The target is a methyltransferase type 11 domain-containing protein from the Terrabacteria group.

Target: MIHSPLLPYTEESFDAVFLFAVLTCIPHDEDQHVLIDELIRVLKPGGILYISDLELQGDERNRDRYDLFQQKYGVYGVFETGDGAVCRHHPMEWLGSLVSSCELLATEKVEVVTMNGNHSQAVQLLARKSLTEDR

Starting minibinder: MRKGIEEILDILKKFAKSVKVEPYEIYSSNGKKYDAVIFHARLEENGEKEALELWREFSNIEEEYIEELEEEN

Here is the predicted structure of the unmutated complex.
Amino acid sequence: MIHSPLLPYTEESFDAVFLFAVLTCIPHDEDQHVLIDELIRVLKPGGILYISDLELQGDERNRDRYDLFQQKYGVYGVFETGDGAVCRHHPMEWLGSLVSSCELLATEKVEVVTMNGNHSQAVQLLARKSLTEDR
Amino acid sequence: MRKGIEEILDILKKFAKSVKVEPYEIYSSNGKKYDAVIFHARLEENGEKEALELWREFSNIEEEYIEELEEEN
Repeated sequence: MIHSPLLPYTEESFDAVFLFAVLTCIPHDEDQHVLIDELIRVLKPGGILYISDLELQGDERNRDRYDLFQQKYGVYGVFETGDGAVCRHHPMEWLGSLVSSCELLATEKVEVVTMNGNHSQAVQLLARKSLTEDR
Repeated sequence: MRKGIEEILDILKKFAKSVKVEPYEIYSSNGKKYDAVIFHARLEENGEKEALELWREFSNIEEEYIEELEEEN
């Protein structure tokens, strides 16, 4: 749920935008699209969008909570933490679709260690906003 | 609170002319607030080449920076 989706910047203001663990805080597809579309708007043509975020995990603990909270949120990968935060882990295909108007330059998977010592998969995604084209 | 923000800025300053840090306020169903931070950069001339090499530096940081919120309880 995004309370301030419009950015206070004019279009084509920046050469690059970087997101670190931002999408995981935004559970709904439409809210992620609104944010990404705004970030693409404020990028100059040929500008760089870098996203690092969490992928769907394969272990039983994560699958169980994805299944449990899918009933409440309607999206596999969205779940609540014990302290009430709502988080989302993403299929790779979804992350790619969010930036489908861009040229996908590279993706990488990176293993991260959580605060509890668990190993999780993150994705690094690098995209370029289309060069100046009308429409 | 997020230590990784300063480390990210240190890397970005190597090739960015300016960086604006924009916090997003995300509210959970329990009313807890989480700050998500987005970095907006203007690059030095030829900074594109260095920006395209971000993986190599950020991969080392991301093992420490990406924080899973669900692991806090």

All structures and binding outcomes here are computer predictions, not measurements.

## Design 1

The edits are His40Leu + Ile66Leu + Glu70Gln. Binder His40 rests on target Tyr9, Phe14 and Val17, Ile66 touches target Leu54 and Val112, and Glu70 forms a salt bridge with target Arg65.

The predicted association strengthens, and this design becomes the parent for further edits. Leu40 keeps histidine's partners and probably suits their nonpolar surface better. Leu66 retains only Val112, while Gln70 trades the salt bridge for a hydrogen bond to target Ser120.

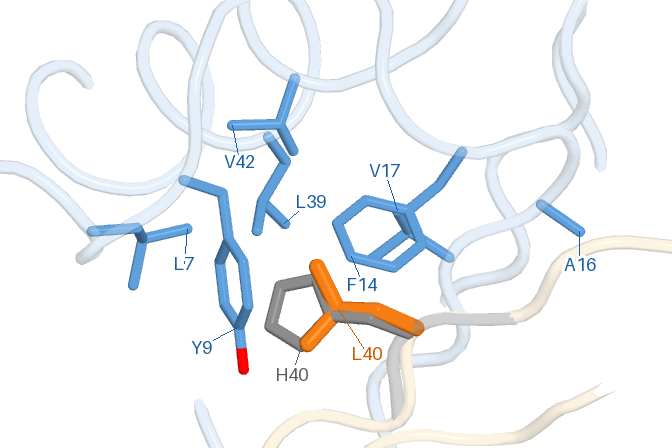
His40Leu near target Tyr9, Phe14 and Val17, with the old side chain gray, the new one orange and target residues blue. Throughout, dashed lines are the polar contacts of just the one model drawn; the text goes by what most predictions agree on, which may be fewer bonds.

## Design 2

Next come Asn46Pro + Leu69Phe + Glu71Arg. Binder Asn46 has no stable partner, Leu69 touches target Ala21, and Glu71 grazes target Met115.

The binder shows a predicted gain in affinity, so all three edits carry forward. Pro46 meets target Asp15 and Phe69 reaches target Phe20, while Arg71 stays peripheral. The added packing may explain the gain.

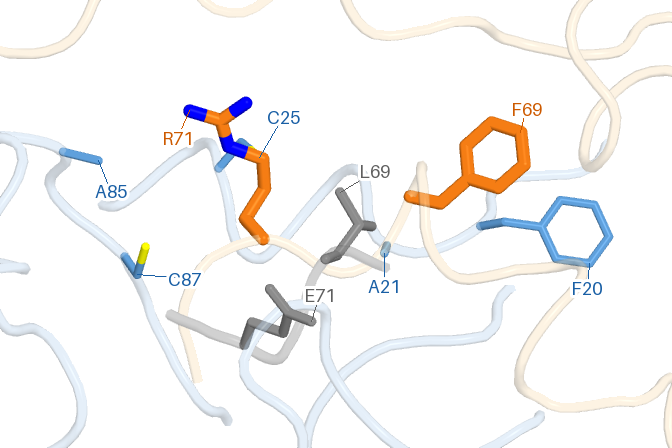
Leu69Phe and Glu71Arg, with target Phe20, Ala21 and Cys25.

## Design 3

In Tyr27Ile + Phe39Trp + Ala41Gly, two edits fall on the binder strand that pairs with the target's backbone. Phe39 bonds to target Phe18 and packs against it and Phe20, while Ala41 bonds to target Asp15 and Ala16. Binder Tyr27 has no lasting contact.

The predicted outcome is a large loss of affinity. The backbone hydrogen bonds survive, but the binder shifts. Tryptophan may crowd the phenylalanines, and flexible glycine may loosen the strand.

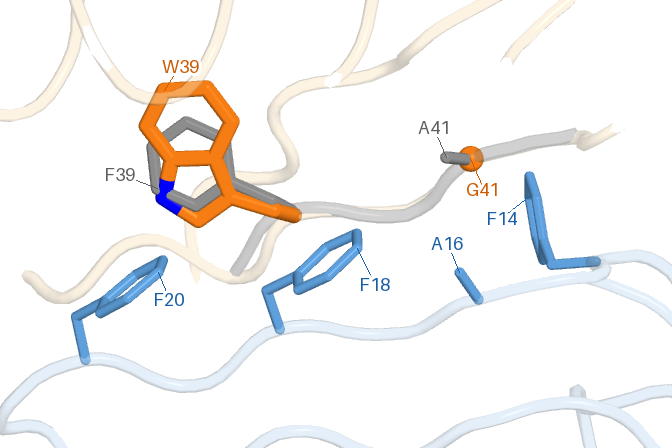
Phe39Trp and Ala41Gly, with target Ala16, Phe18 and Phe20.

## Design 4

This design tries Lys20Arg + Leu43Gly + Leu66Val. In the parent, Lys20 touches target Phe14, Leu43 covers target Asp15 and Ala16, and Leu66 meets target Phe20.

According to the prediction, the binder holds the target far less well. Arg20 adds target Tyr9, but Gly43 keeps only a backbone bond and Val66 merely brushes target Ala21. Shortening two leucines probably leaves gaps.

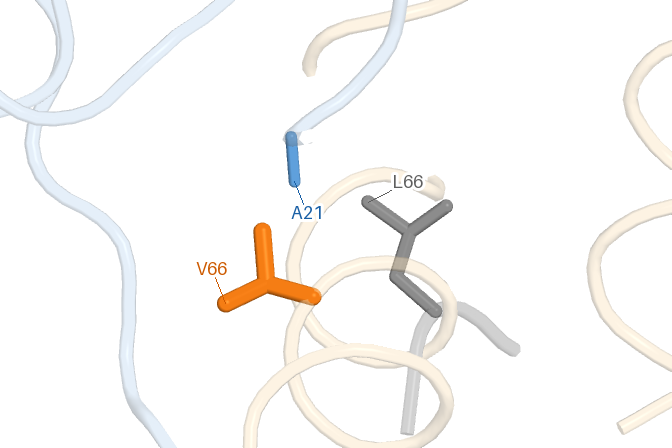
Leu66Val beside target Ala21.

## Design 5

The edits are Ala41Ser + Leu54Phe + Leu66Tyr. Binder Ala41 pairs with the target's backbone, while Leu54 and Leu66 touch target Phe18 and Phe20, respectively.

The modelled association weakens sharply. Ser41 and Phe54 keep their partners, and Tyr66 gains several, including hydrogen bonds to target Ser52 and Asp53. These contacts do not explain the loss: a richer interface need not be a better one.

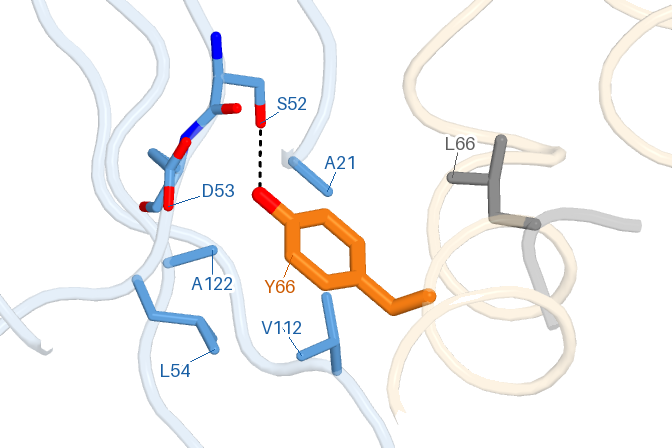
Leu66Tyr among target Ser52, Asp53, Leu54 and Val112.

## Design 6

Now consider Glu22Gln + Ile26Ala + Leu40Phe. Binder Glu22 hydrogen-bonds to target Tyr9, Ile26 touches target Cys25 and Ile26, and Leu40 lies on target Tyr9, Phe14 and Val17.

Predicted affinity roughly matches the parent's, and the parent stays. Gln22 preserves the hydrogen bond, suggesting the charge is dispensable. Phe40 extends to target Leu7, Leu39 and Val42, perhaps offsetting Ala26's loss of target Ile26.

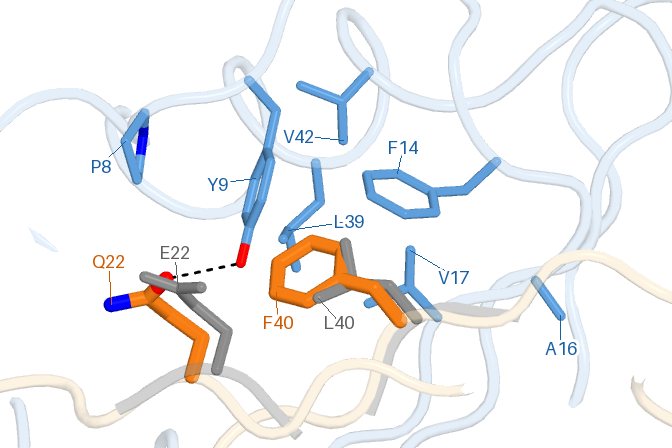
Leu40Phe and Glu22Gln, with target Tyr9, Phe14 and Val17.

## Design 7

Ile26Phe + Phe58Trp + Glu67Tyr enlarges three side chains. Binder Ile26 touches target Cys25 and Ile26, Phe58 sits against target Phe18, Phe20 and Tyr50, and Glu67 meets target Met115.

A loss of affinity is predicted. Tyr67 adds target Val113 and Thr114, but Phe26 loses target Ile26. Trp58 finds no new partner and may be too bulky for this aromatic cluster.

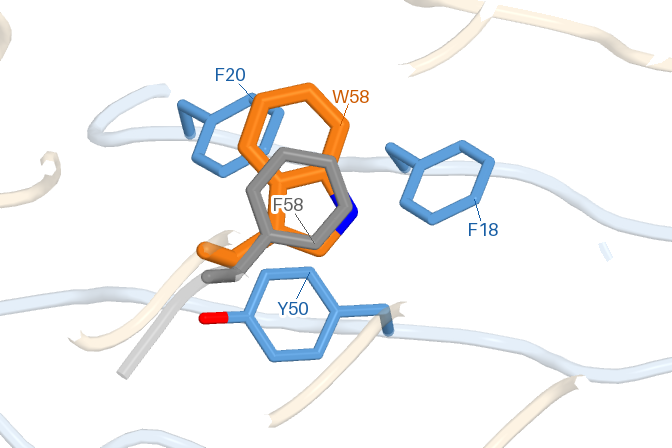
Phe58Trp against target Phe18, Phe20 and Tyr50.

## Design 8

Ser29Lys + Phe58Leu + Glu62Ala revisits binder Phe58 and the same cluster. Binder Ser29 grazes target Tyr73 and Val86, and Glu62 has no consistent partner.

The binder is predicted to hold the target better, and this becomes the parent. Leu58 keeps all three aromatic partners, Ala62 touches target Gln124, and Lys29 remains marginal. Smaller side chains may let the helix settle more comfortably, though no edit is isolated.

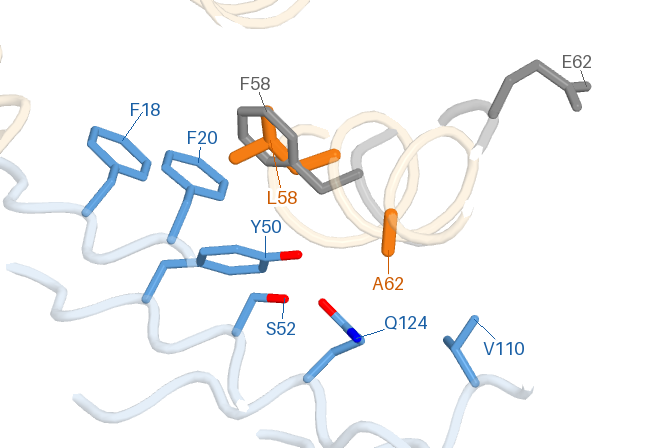
Phe58Leu and Glu62Ala, with target Phe18, Phe20, Tyr50 and Gln124.

## Design 9

The edits are Pro23Ala + Glu25Arg + Tyr65Phe. Binder Pro23 and Glu25 contribute little contact, whereas Tyr65 packs against target Phe20 and hydrogen-bonds to target Tyr50, Ser52 and Gln124.

The computed association weakens. Phe65 touches target Phe20 and Ala21 but cannot make those bonds. A large ring without its hydroxyl may fit this partly polar site poorly, although the other edits could be responsible.

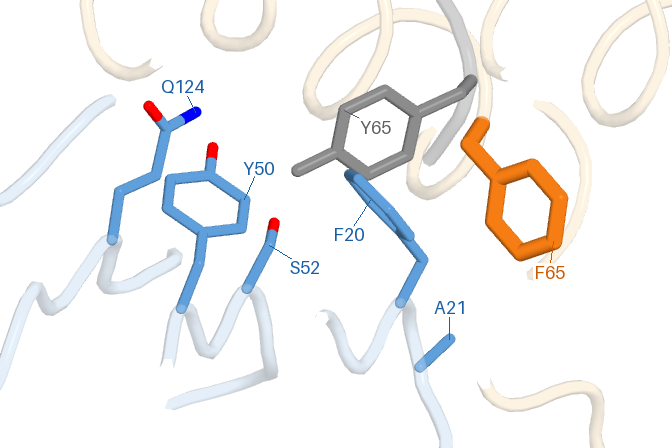
Tyr65Phe near target Phe20, Tyr50, Ser52 and Gln124.

## Design 10

Next is Tyr24Gln + Phe39Trp + Leu66His. Binder Tyr24 touches target Ser4 and Leu35, Phe39 spans target Phe18 and Phe20, and Leu66 now rests on target Val112.

Predicted affinity falls far below the parent's. The binder moves, Gln24 turns to target Leu7 and Tyr9, and Trp39 loses Phe20. His66 still meets Val112, but a polar ring probably suits valine less well.

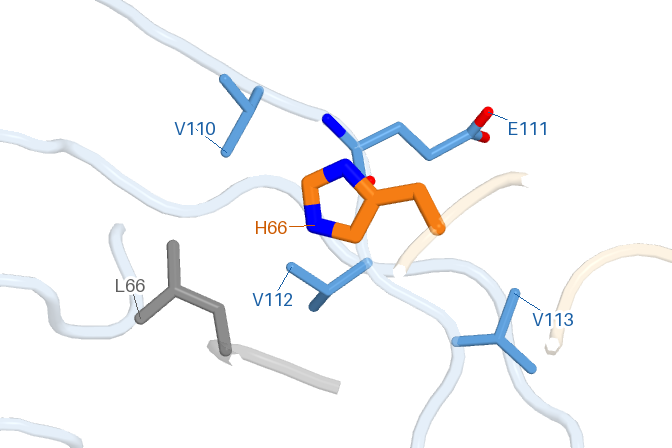
Leu66His beside target Val110, Glu111 and Val112.

## Design 11

Glu22Lys + Pro23Arg + Tyr24His alters consecutive binder residues. Glu22 touches target Pro8 and bonds to Tyr9, Pro23 has no regular partner, and Tyr24 meets target Ser4 and Leu35.

The predicted result is reduced affinity. Lys22 loses the hydrogen bond, and His24 only skims target Pro5. Glutamate and glutamine can both accept a bond from tyrosine, whereas charged lysine cannot, which may contribute.

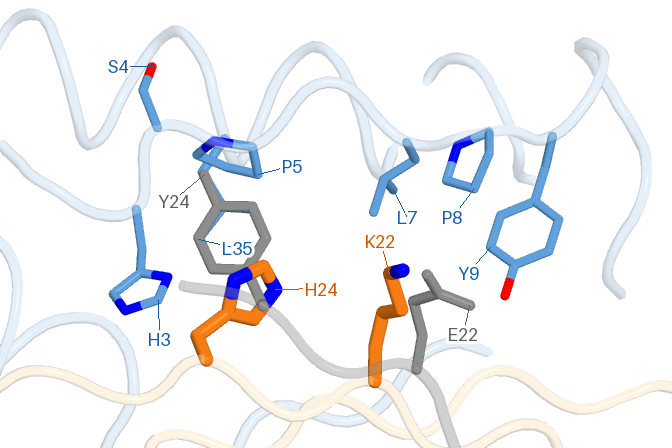
Glu22Lys and Tyr24His, with target Pro5, Pro8, Tyr9 and Leu35.

## Design 12

This design carries Ala41Tyr + Ala62Tyr + Phe69Val. Binder Ala41 pairs with target Asp15 and Ala16, Ala62 touches target Gln124, and Phe69 covers target Phe20 and Ala21.

The prediction makes the binder much worse at holding the target. No reliable arrangement of the complex emerges, so new contacts cannot be read. Tyrosines may simply not fit where the alanines sit.

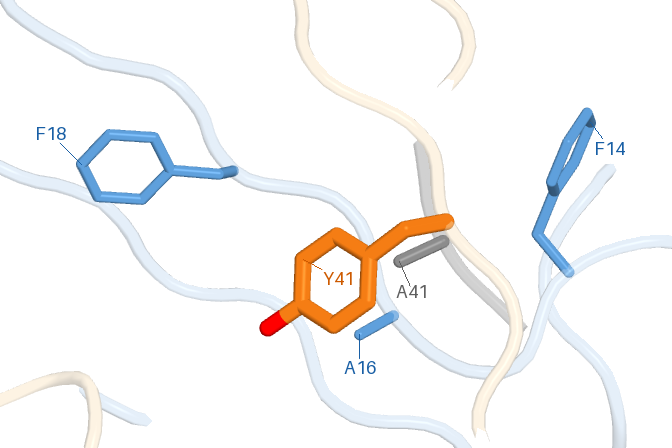
Ala41Tyr, with target Phe14, Ala16 and Phe18.

## Design 13

The edits are Leu12Phe + Glu22Asp + Phe39Val. Binder Leu12 touches target Phe18, Glu22 bonds to target Tyr9, and Phe39 contacts both target Phe18 and Phe20.

The modelled association becomes much weaker, and the binder changes position. Phe12 keeps Phe18, but Asp22 loses the hydrogen bond and Val39 loses Phe20. Both shortened side chains probably lack the necessary reach.

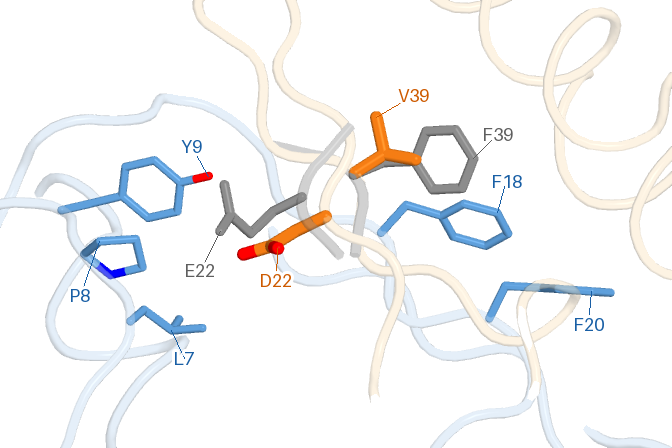
Phe39Val and Glu22Asp, with target Tyr9, Phe18 and Phe20.

## Design 14

Here we have Glu25Asn + Phe39Tyr + Glu63Leu. Binder Glu25 brushes target His3, Phe39 again spans the two target phenylalanines, and Glu63 touches target Val112.

The binder is expected to lose affinity relative to the parent. Tyr39 keeps its partners and Leu63 adds target Val110 and Gln124, so the new contacts offer little explanation. Tyrosine's hydroxyl may be unwelcome in these nonpolar surroundings.

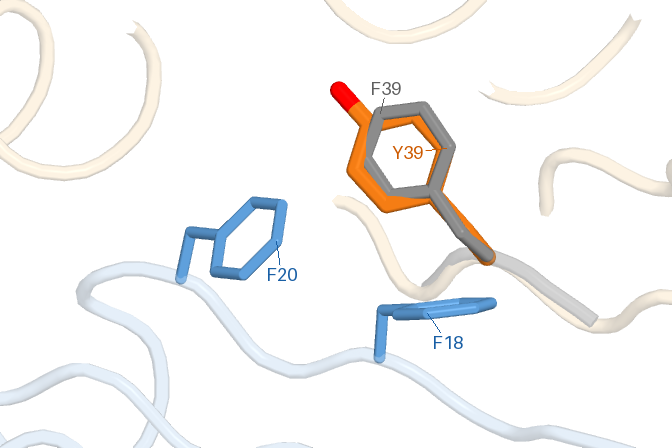
Phe39Tyr against target Phe18 and Phe20.

## Design 15

Now take Tyr27Asn + Ala36Phe + Pro46His. Binder Tyr27 grazes target His3, Ala36 rests on target Val22, and Pro46 touches target Asp15.

The prediction is a steep drop in affinity. Asn27 and His46 have no stable partners, while Phe36 adds target Ile26. The ring may crowd a site suited to alanine, and removing proline may loosen the binder's loop.

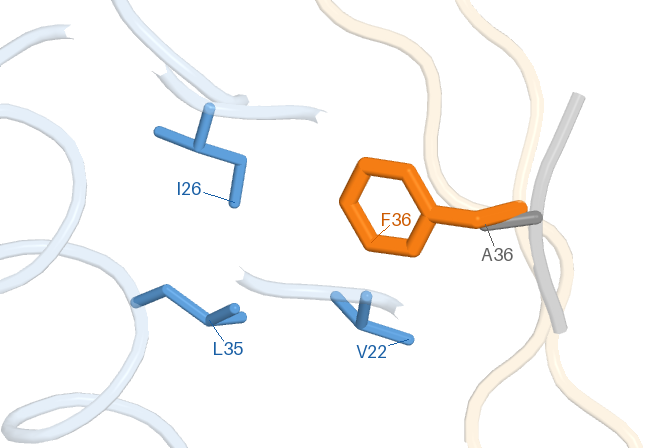
Ala36Phe near target Val22, Ile26 and Leu35.

## Design 16

The edits are Trp55Ile + Tyr65Ile + Gln70Glu. Binder Trp55 spreads across target Tyr50, Ala106, Thr107, Glu108 and Leu126. Tyr65 touches target Phe20 and bonds to Tyr50, Ser52 and Gln124, while Gln70 skims target Val112 and Thr114.

The binder is predicted to grip the target better, and the edits are kept. Ile55 retains Tyr50 and Leu126, Ile65 retains Phe20, and Glu70 bonds to target Ser120. Tyr65's hydrogen bonds therefore appear dispensable. Compact side chains may seat the helix better, as binder Leu66 now reaches target Asp53 and Leu54.

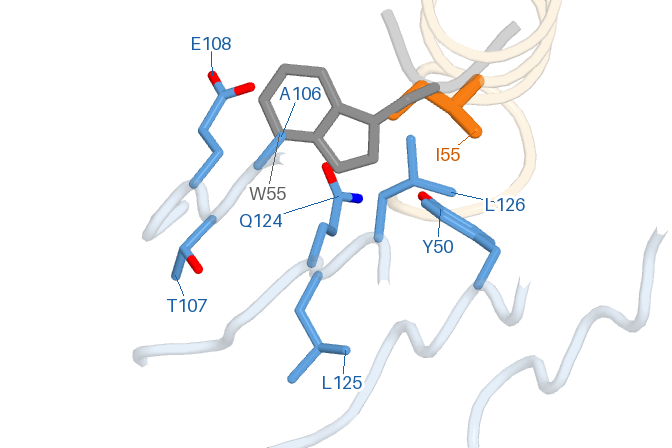
Trp55Ile near target Tyr50, Ala106, Glu108 and Leu126.

## What the predictions favor

Design 16 is the best overall, with far stronger predicted binding than the starting minibinder.

Final sequence: MRKGIEEILDILKKFAKSVKVEPYEIYSKNGKKYDAVIFLARLEEPGEKEALELIRELSNIAEEILEEFEREN

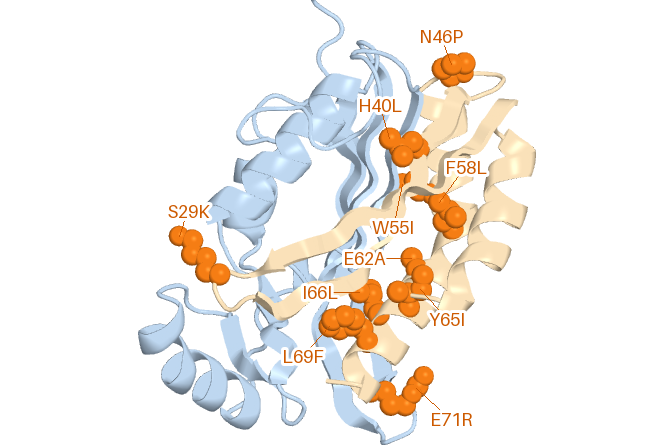
The final complex, with the target pale blue, the binder pale orange and side chains that differ from the start as orange spheres.

Because edits come in groups, preferences at single positions are inferences. The predictions favor a binder strand whose Phe39, Ala41 and Leu43 hydrogen-bond to the backbone of target Asp15, Ala16 and Phe18. Every design replacing one of these three fares worse. Beside them, position 40 suits leucine, and perhaps phenylalanine, against target Tyr9, Phe14 and Val17. Binder position 22 suits glutamate or glutamine, long enough to accept a hydrogen bond from target Tyr9.

Along the binder's second helix, the predictions favor compact nonpolar side chains: Ile55 against target Tyr50 and Leu126, and Leu58, Ala62 and Ile65 around target Phe18 and Phe20. Farther along, they favor Leu66 and Phe69 near target Leu54, with a polar residue at 70 bonding to target Ser120.

They argue against glycine in the paired strand, large rings in place of binder Ala36, Ala41 or Ala62, and valine, tyrosine or histidine at 66. Added bulk is a poor bet even when it brings more contacts.